# Designing a minibinder for a bdelloid C2 domain-containing protein

Target sequence: MSHQPETLQVTIVEGRQLKTKDTFGENDAYAEVYLDKDYKQRTKLIKDSNNPTWNETFSFNLKKGQDELKIDVYDDDIVGRDLIGSIKVNLQKHVIGKGRLDLWLNFPVGISRSSNGAIHVIIEHHK

Starting binder, 65 residues: MTEKEKEFYELVEKYPDYFRQAYINFQEEMALGGAGEVTYKQFIDNQVDQDLDYLEELKEYFKSQ

Here is the predicted structure of the unmutated complex.
Amino acid sequence: MSHQPETLQVTIVEGRQLKTKDTFGENDAYAEVYLDKDYKQRTKLIKDSNNPTWNETFSFNLKKGQDELKIDVYDDDIVGRDLIGSIKVNLQKHVIGKGRLDLWLNFPVGISRSSNGAIHVIIEHHK
Amino acid sequence: MTEKEKEFYELVEKYPDYFRQAYINFQEEMALGGAGEVTYKQFIDNQVDQDLDYLEELKEYFKSQ
């Protein structure tokens, strides 16, 4: 009987044109990656860059019913942090049936057409 | 496909200049990064996934234009 959990490997490669609302100077950016808000992993902080390169890979066990991966990108601030943007990936739609996603994902823009940037993400599903 | 996703794609078809310009803007922002090639279809599919919560705001925006 096989009792091996399915896993995801998520590589946060880089960001481009990352922006916050008060964009004086460049961001000190990092990404948090999670299936469950109680089990977040994060990249290192890249100081003074709106185009950070992280190249960090995270492994997650995929539990039954977990079908959405979230990636939140923050600018580290003196008193806390500011959210640059959030990405949602529907795993069943884009990853599990295909085995792999390797794509630039832009943050939601809504009605403004003002981009907060994009991130390059690689997600691999291993059964 | 959900009813909201269908509505979003209908907006894309109804307002092609808006979404083509958004794609051009995306390509220009990403041109220097060496990103993998993203087709218009891939860009739109992702926009639908990321912006679905803004569907009603988009509909209202296009009505005011």

The target sequence comes from a C2 domain-containing protein of Bdelloidea. The site includes strand residues such as Lys88, Trp104 and Asn106, helical Lys93 and His94, and loops bearing Gln17, Lys19 and Pro108 through Arg113. All structures and binding outcomes here are computed predictions, and none is measured in an assay.

Each mutant is made from the current lead and compared with it. The first lead is the starting binder, which has no reliable modelled placement on the target.

## Glu29 to Asp

Q: Binder Glu29, in helix 2, has no assignable contacts. How's predicted binding affected by changing it to Asp?

A: It isn't, really. Shortening this acid alone leaves the placement uncertain, and the starting binder remains the lead.

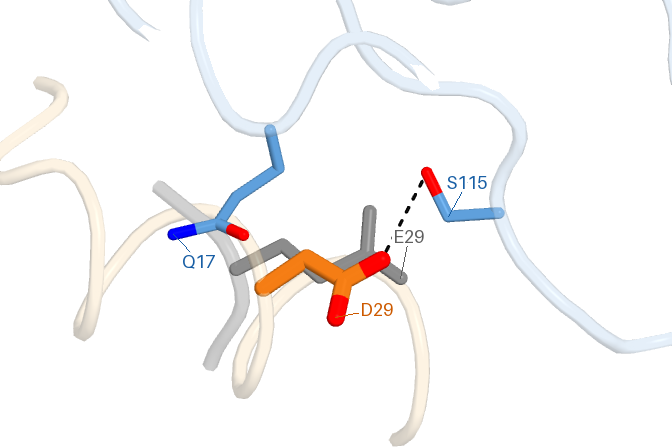
Glu29 to Asp near target Gln17 and Ser115, with the old side chain gray, the new one orange and target residues blue. These views use one predicted model apiece and draw its polar contacts as dashes; the text goes by what most predictions agree on, which may be fewer bonds.

## Ala22 to Val, Glu29 to Asp, Phe43 to Tyr, Leu58 to Phe

Q: Binder Ala22 and Glu29 (helix 2), Phe43 (helix 3) and Leu58 (helix 4) have no assignable contacts. Is predicted binding gained or reduced with Val, Asp, Tyr and Phe, respectively?

A: Gained, and this mutant becomes the current lead. Asp29 forms a salt bridge with target Lys19, rests against Ser115 and hydrogen-bonds through its backbone to Gln17. Tyr43 meets target Asn106, Phe58 covers target Gly110 and Ile111, and Val22 grazes target Arg113. Charge pairing and aromatic packing probably cooperate, though no single change can take the credit.

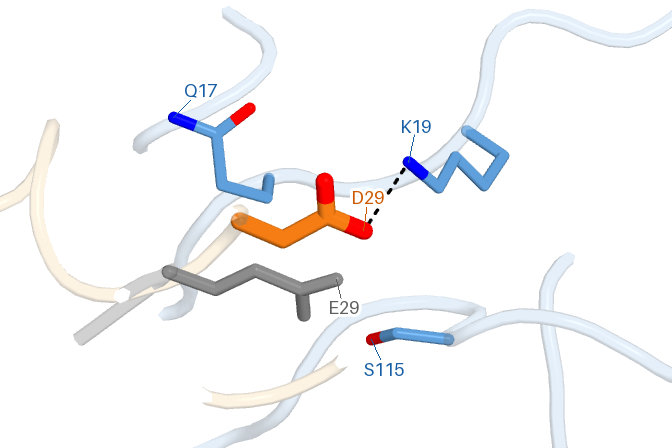
Glu29 to Asp near target Gln17, Lys19 and Ser115.

## Tyr18 to Trp, Leu32 to Phe, Gln42 to His, Tyr43 to Arg

Q: Binder Tyr18 lies against target Ile111, Leu32 brushes target Gln17, Gln42 has no lasting partner, and Tyr43 meets target Asn106. Is a mutant with Trp, Phe, His and Arg in their places predicted to bind less or more avidly than the current lead?

A: Far less avidly, with no dependable placement. Crowding by larger rings or lost packing at position 43 could contribute, but the effects cannot be separated.

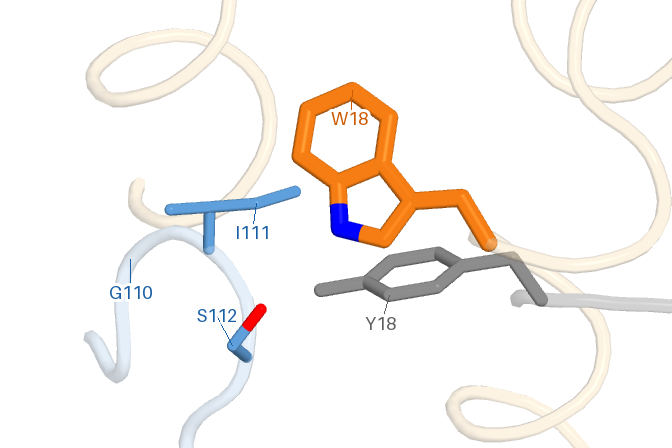
Tyr18 to Trp, overlaid on the earlier design's pose, near target Gly110, Ile111 and Ser112.

## Asp29 to Asn

Q: Binder Asp29 pairs with target Lys19 and contacts Gln17 and Ser115. Asn here: good idea or bad idea for binding?

A: Bad idea; predicted binding drops, and the pose becomes uncertain. Asn has nearly the same shape but no charge, which suggests that the salt bridge matters.

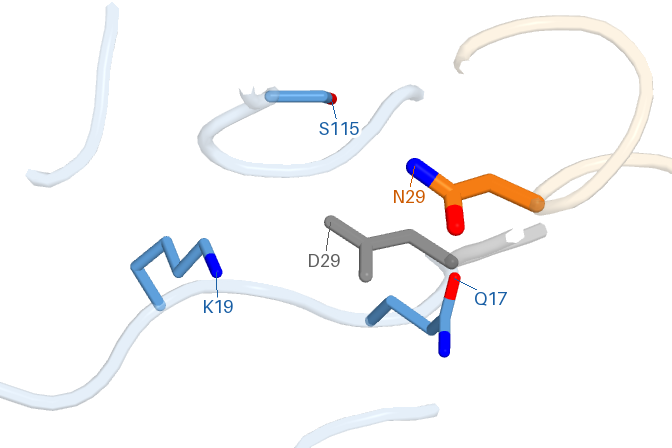
Asp29 to Asn near target Gln17, Lys19 and Ser115.

## Phe58 to Tyr

Q: Binder Phe58 covers target Gly110 and Ile111. How's predicted binding affected by Tyr?

A: It isn't, really, so Phe stays. Tyr keeps the packing and hydrogen-bonds to the Gly110 backbone. Binder Gln47 gains a hydrogen bond to target Asn106, binder Glu57 gains one to the target's Ile111 backbone, and binder Tyr54 reaches target Pro108. The new bonds may only repay the cost of displacing water.

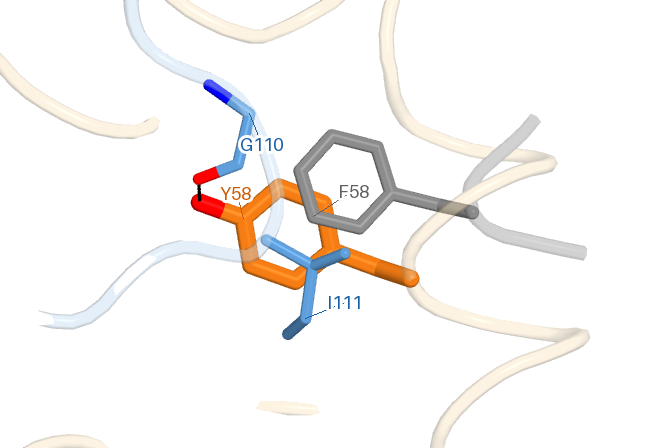
Phe58 to Tyr near target Gly110 and Ile111.

## Asp51 to Ile

Q: Binder Asp51, in helix 3, sits against target Pro108 and hydrogen-bonds to the backbone of Val109 and Gly110. Is predicted binding gained or reduced with Ile?

A: Reduced, and the binder has no settled position. A carboxylate can accept hydrogen bonds from a loop's backbone amides, whereas Ile cannot, which likely explains the loss.

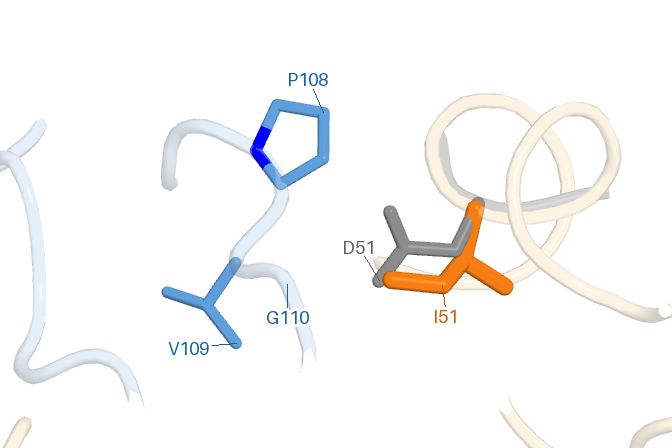
Asp51 to Ile near target Pro108, Val109 and Gly110.

## Asn46 to Leu, Phe58 to Leu, Tyr61 to Asn, Phe62 to Tyr

Q: Binder Asn46, in helix 3, touches target Leu105 and hydrogen-bonds to Asn106. In helix 4, Phe58 and Tyr61 contact target Ile111, while Phe62 has no regular partner. With Leu, Leu, Asn and Tyr in their places, is the mutant expected to bind less or more avidly?

A: Far less avidly, and no clear pose emerges. Removing polar bonds to the strand together with aromatic cover on the loop plausibly weakens both areas, though each change's share is unknown.

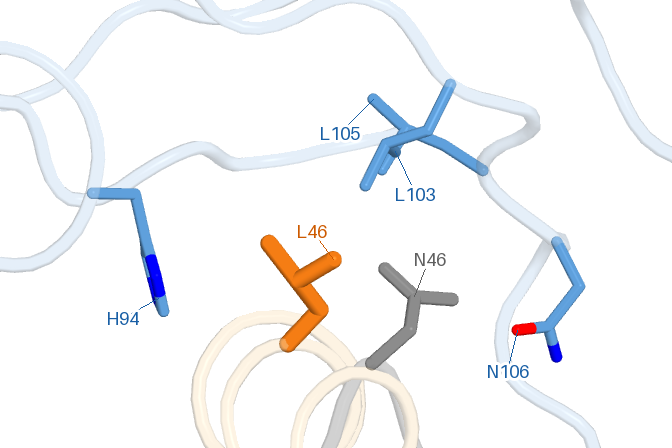
Asn46 to Leu near target His94, Leu103, Leu105 and Asn106.

## Ala35 to Leu, Gln42 to Met, Asn46 to Ser, Asp51 to Tyr

Q: Binder Ala35, in a loop, rests on target Trp104, and Gln42 lacks a consistent contact. Binder Asn46 and Asp51 hydrogen-bond to the target's strand and loop, respectively. Leu35, Met42, Ser46 and Tyr51 together: good idea or bad idea?

A: Bad idea; predicted binding drops sharply, leaving the placement unresolved. Disrupted hydrogen bonds at positions 46 and 51 are reasonable suspects, but neither change is isolated.

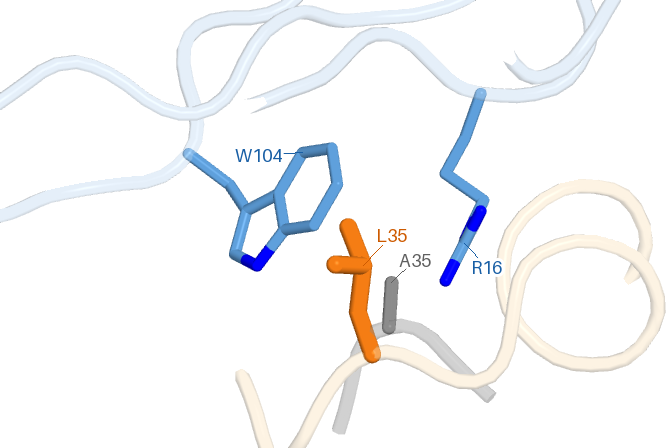
Ala35 to Leu, overlaid on the earlier design's pose, near target Arg16 and Trp104.

## Gln50 to Met

Q: Binder Gln50, in helix 3, lies against target Ile87 and Pro108 and hydrogen-bonds to the Lys88 backbone. How's predicted binding affected by Met?

A: Negatively, with no trustworthy pose. Met has similar reach but lacks the amide, so the bond to the backbone appears important.

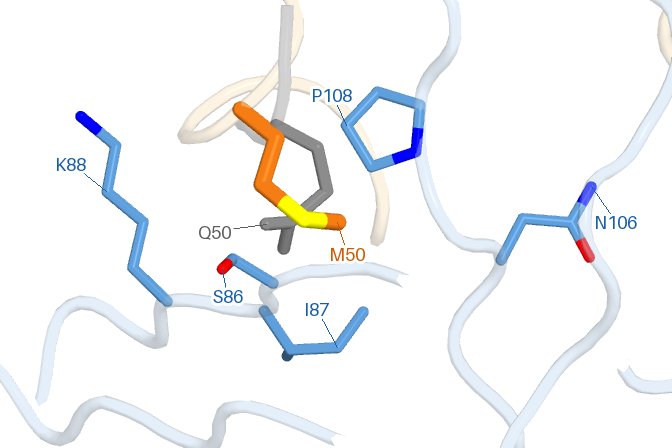
Gln50 to Met near target Ile87, Lys88 and Pro108.

## Asp51 to Arg

Q: Binder Asp51 holds the backbone of target Val109 and Gly110. Is predicted binding gained or reduced with Arg?

A: Reduced, and new contacts cannot be assigned. Arg is polar, but long, positive and a hydrogen-bond donor. Taken with Ile, it suggests that this loop prefers a compact acceptor.

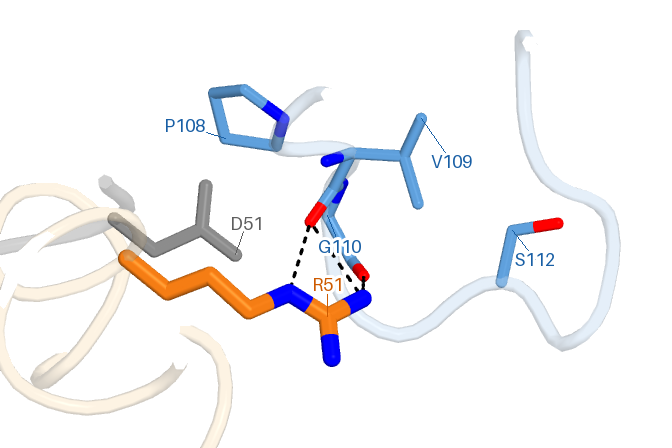
Asp51 to Arg near target Pro108, Val109, Gly110 and Ser112.

## Leu32 to Tyr

Q: Binder Leu32, in helix 2, only brushes target Gln17. Is the Tyr mutant predicted to bind less or more avidly than the current lead?

A: Less avidly, and its position is uncertain. So light a contact does not explain the drop, though the ring may be awkward to accommodate.

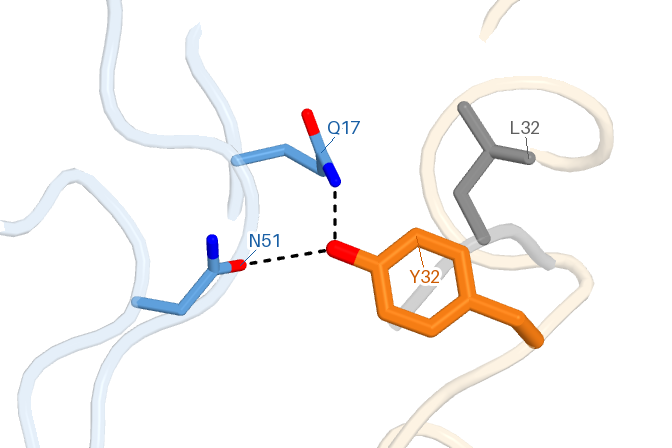
Leu32 to Tyr near target Gln17 and Asn51.

## Gln50 to Leu

Q: Binder Gln50 contacts target Ile87, Pro108 and the Lys88 backbone. Leu here: good idea or bad idea for binding?

A: Bad idea; predicted binding drops, with no firm placement. Like Met, Leu offers nonpolar surface, which apparently cannot replace the amide's hydrogen bond even among hydrophobic neighbours.

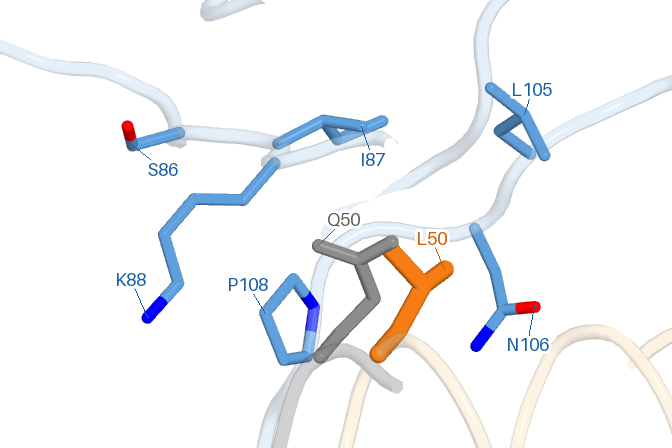
Gln50 to Leu near target Ile87, Lys88, Leu105 and Pro108.

## Tyr61 to Asp

Q: Binder Tyr61, in helix 4, leans on target Ile111. How's predicted binding affected by Asp?

A: Negatively, and the pose is no longer well defined. A short, charged side chain is probably a poor substitute for a ring against hydrophobic Ile111.

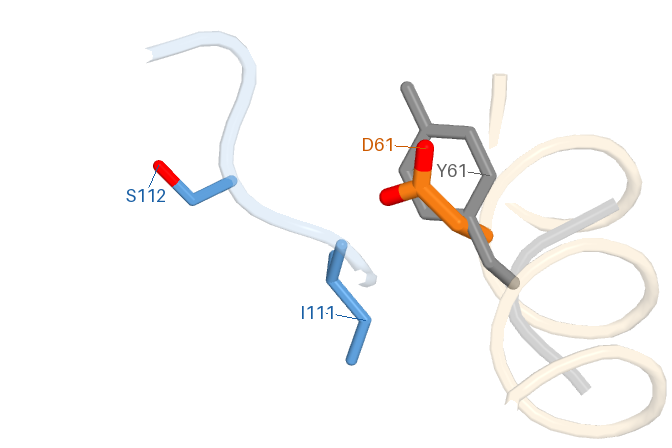
Tyr61 to Asp near target Ile111 and Ser112.

## Val22 to Ala, Ala31 to Lys, Gln50 to Asn, Phe58 to Tyr

Q: Binder Val22 grazes target Arg113, Ala31 in helix 2 has no stable partner, Gln50 bonds to target Lys88, and Phe58 covers target Gly110 and Ile111. Is predicted binding gained or reduced with Ala, Lys, Asn and Tyr in their places?

A: Neither; it's about the same, and the lead stands. Ala22 and Lys31 make no persistent contact. Asn50 loses target Ile87 but keeps Pro108 and the Lys88 backbone bond, supporting the idea that the amide matters more than length. Tyr58 again adds a bond to the target's Gly110 backbone.

Elsewhere, binder Gln47 and Glu57 gain contacts with target Asn106 and Ile111, respectively. Binder Glu5 loses its salt bridge to target Lys93, and binder Asp29 and Asn46 lose some packing. These shifts may cancel.

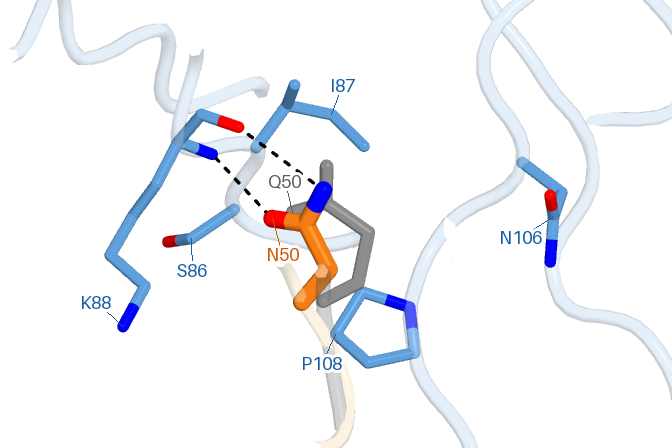
Gln50 to Asn near target Ile87, Lys88 and Pro108.

## Glu5 to Tyr, Asp29 to Leu, Tyr43 to Phe, Asp49 to Asn

Q: Binder Glu5 (helix 1) pairs with target Lys93, Asp29 pairs with target Lys19, Tyr43 meets target Asn106, and Asp49 (helix 3) engages target Lys93 and His94. With Tyr, Leu, Phe and Asn in their places, is the mutant expected to bind less or more avidly?

A: Far less avidly, without a reliable pose. Removing the acids that face the target's lysines is a likely cause, although individual contributions are unresolved.

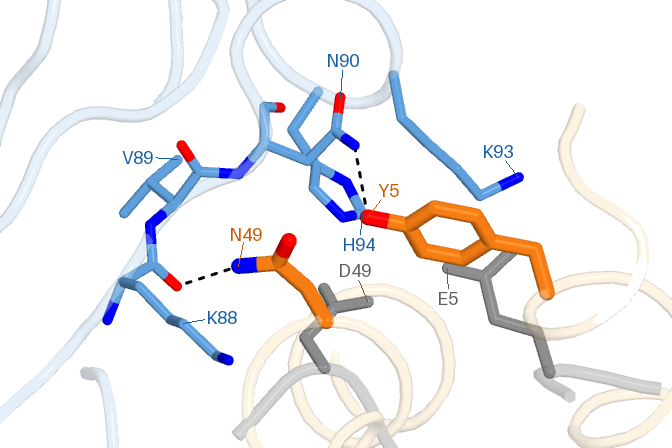
Asp49 to Asn and Glu5 to Tyr near target Lys88, Asn90, Lys93 and His94.

## Val22 to Gln, Gly33 to Tyr, Gln47 to Leu, Phe58 to Leu

Q: Binder Val22 grazes target Arg113, the Gly33 backbone bonds to target Arg16, Gln47 skims target Asn106 and Val109, and Phe58 covers target Gly110 and Ile111. Gln22, Tyr33, Leu47 and Leu58 together: good idea or bad idea?

A: Bad idea; predicted binding drops and the placement is doubtful. Added bulk at position 33 or the missing ring at 58 might be responsible, but neither is tested alone.

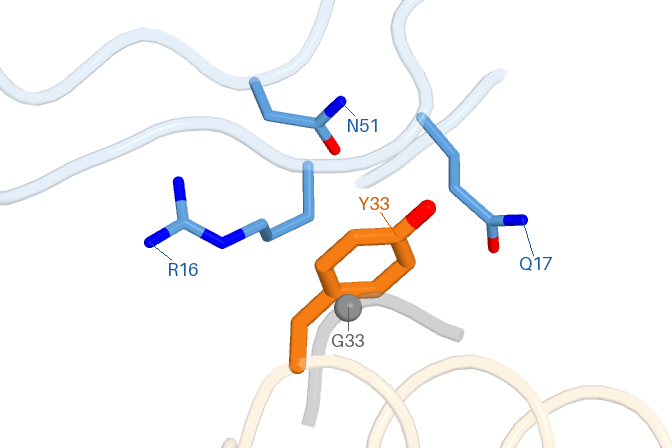
Gly33 to Tyr near target Arg16, Gln17 and Asn51.

## Tyr54 to Asn

Q: Binder Tyr54, in the loop between helices 3 and 4, rests on target Gly110. How's predicted binding affected by Asn?

A: Positively, by a large margin, and this mutant becomes the current lead. Asn54 only skims Gly110. Binder Met30 gains packing against target Gly117, as does binder Glu57 against target Ile111, while binder Asp29 loses its backbone bond to target Gln17.

The contacts hardly explain so large a gain. Asn readily adopts turn conformations, so it may let the neighbouring helices seat better.

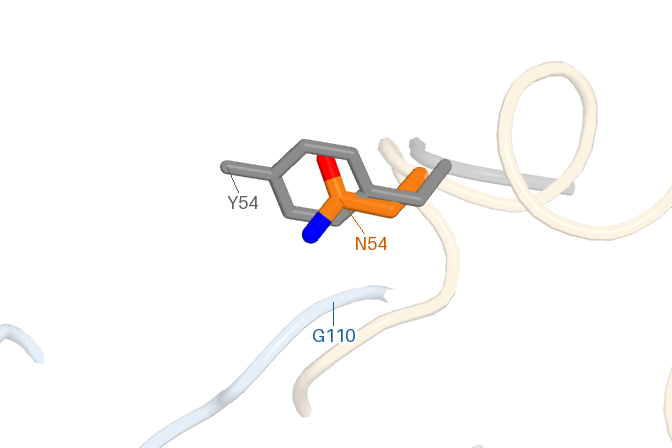
Tyr54 to Asn near target Gly110.

## Gly36 to Pro

Q: Binder Gly36, in the loop between helices 2 and 3, has no lasting target contact. Is predicted binding gained or reduced with Pro?

A: Gained, and the change is kept. Pro36 lies against target Trp104, and binder Met30 now also reaches target Gln17. Proline's ring suits an aromatic face and restricts the backbone, so packing and loop stiffening may both help.

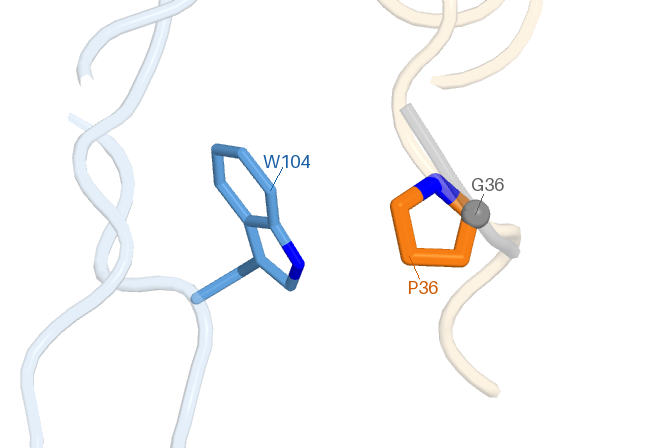
Gly36 to Pro near target Trp104.

## What this target wants from a binder

The best design carries Ala22 to Val, Glu29 to Asp, Gly36 to Pro, Phe43 to Tyr, Tyr54 to Asn and Leu58 to Phe. It has a confidently modelled interface and is predicted to bind far better than the start.

Its sequence: MTEKEKEFYELVEKYPDYFRQVYINFQEDMALGGAPEVTYKQYIDNQVDQDLDNLEEFKEYFKSQ

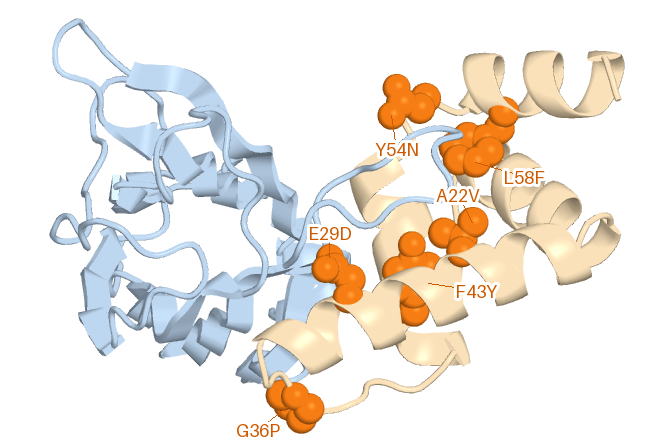
The whole final complex, with the target pale blue, the binder pale orange and side chains that differ from the start as orange spheres.

The predictions favor a polar helix 3 that hydrogen-bonds to the target's backbone. That means an amide at binder position 50 for target Lys88, Asp at 51 for target Val109 and Gly110, and probably Asn at 46 for target Asn106. They also favor acids opposite lysines, most clearly binder Asp29 at target Lys19. Binder Glu5 and Asp49 pair with target Lys93, though they are tested only in combination.

Around these polar contacts, the predictions favor rings: Phe or Tyr at binder position 58 and Tyr at 61 against target Ile111, and Pro at 36 against target Trp104. At loop position 54 they strongly prefer Asn to Tyr, despite its modest direct contact.

They argue against nonpolar replacements at binder positions 50 and 51, Arg at 51, a neutral residue at 29, Asp at 61 and Tyr at 32. Extra hydrogen bonds do not necessarily improve predicted binding, so preserving the existing ones from helix 3 comes first.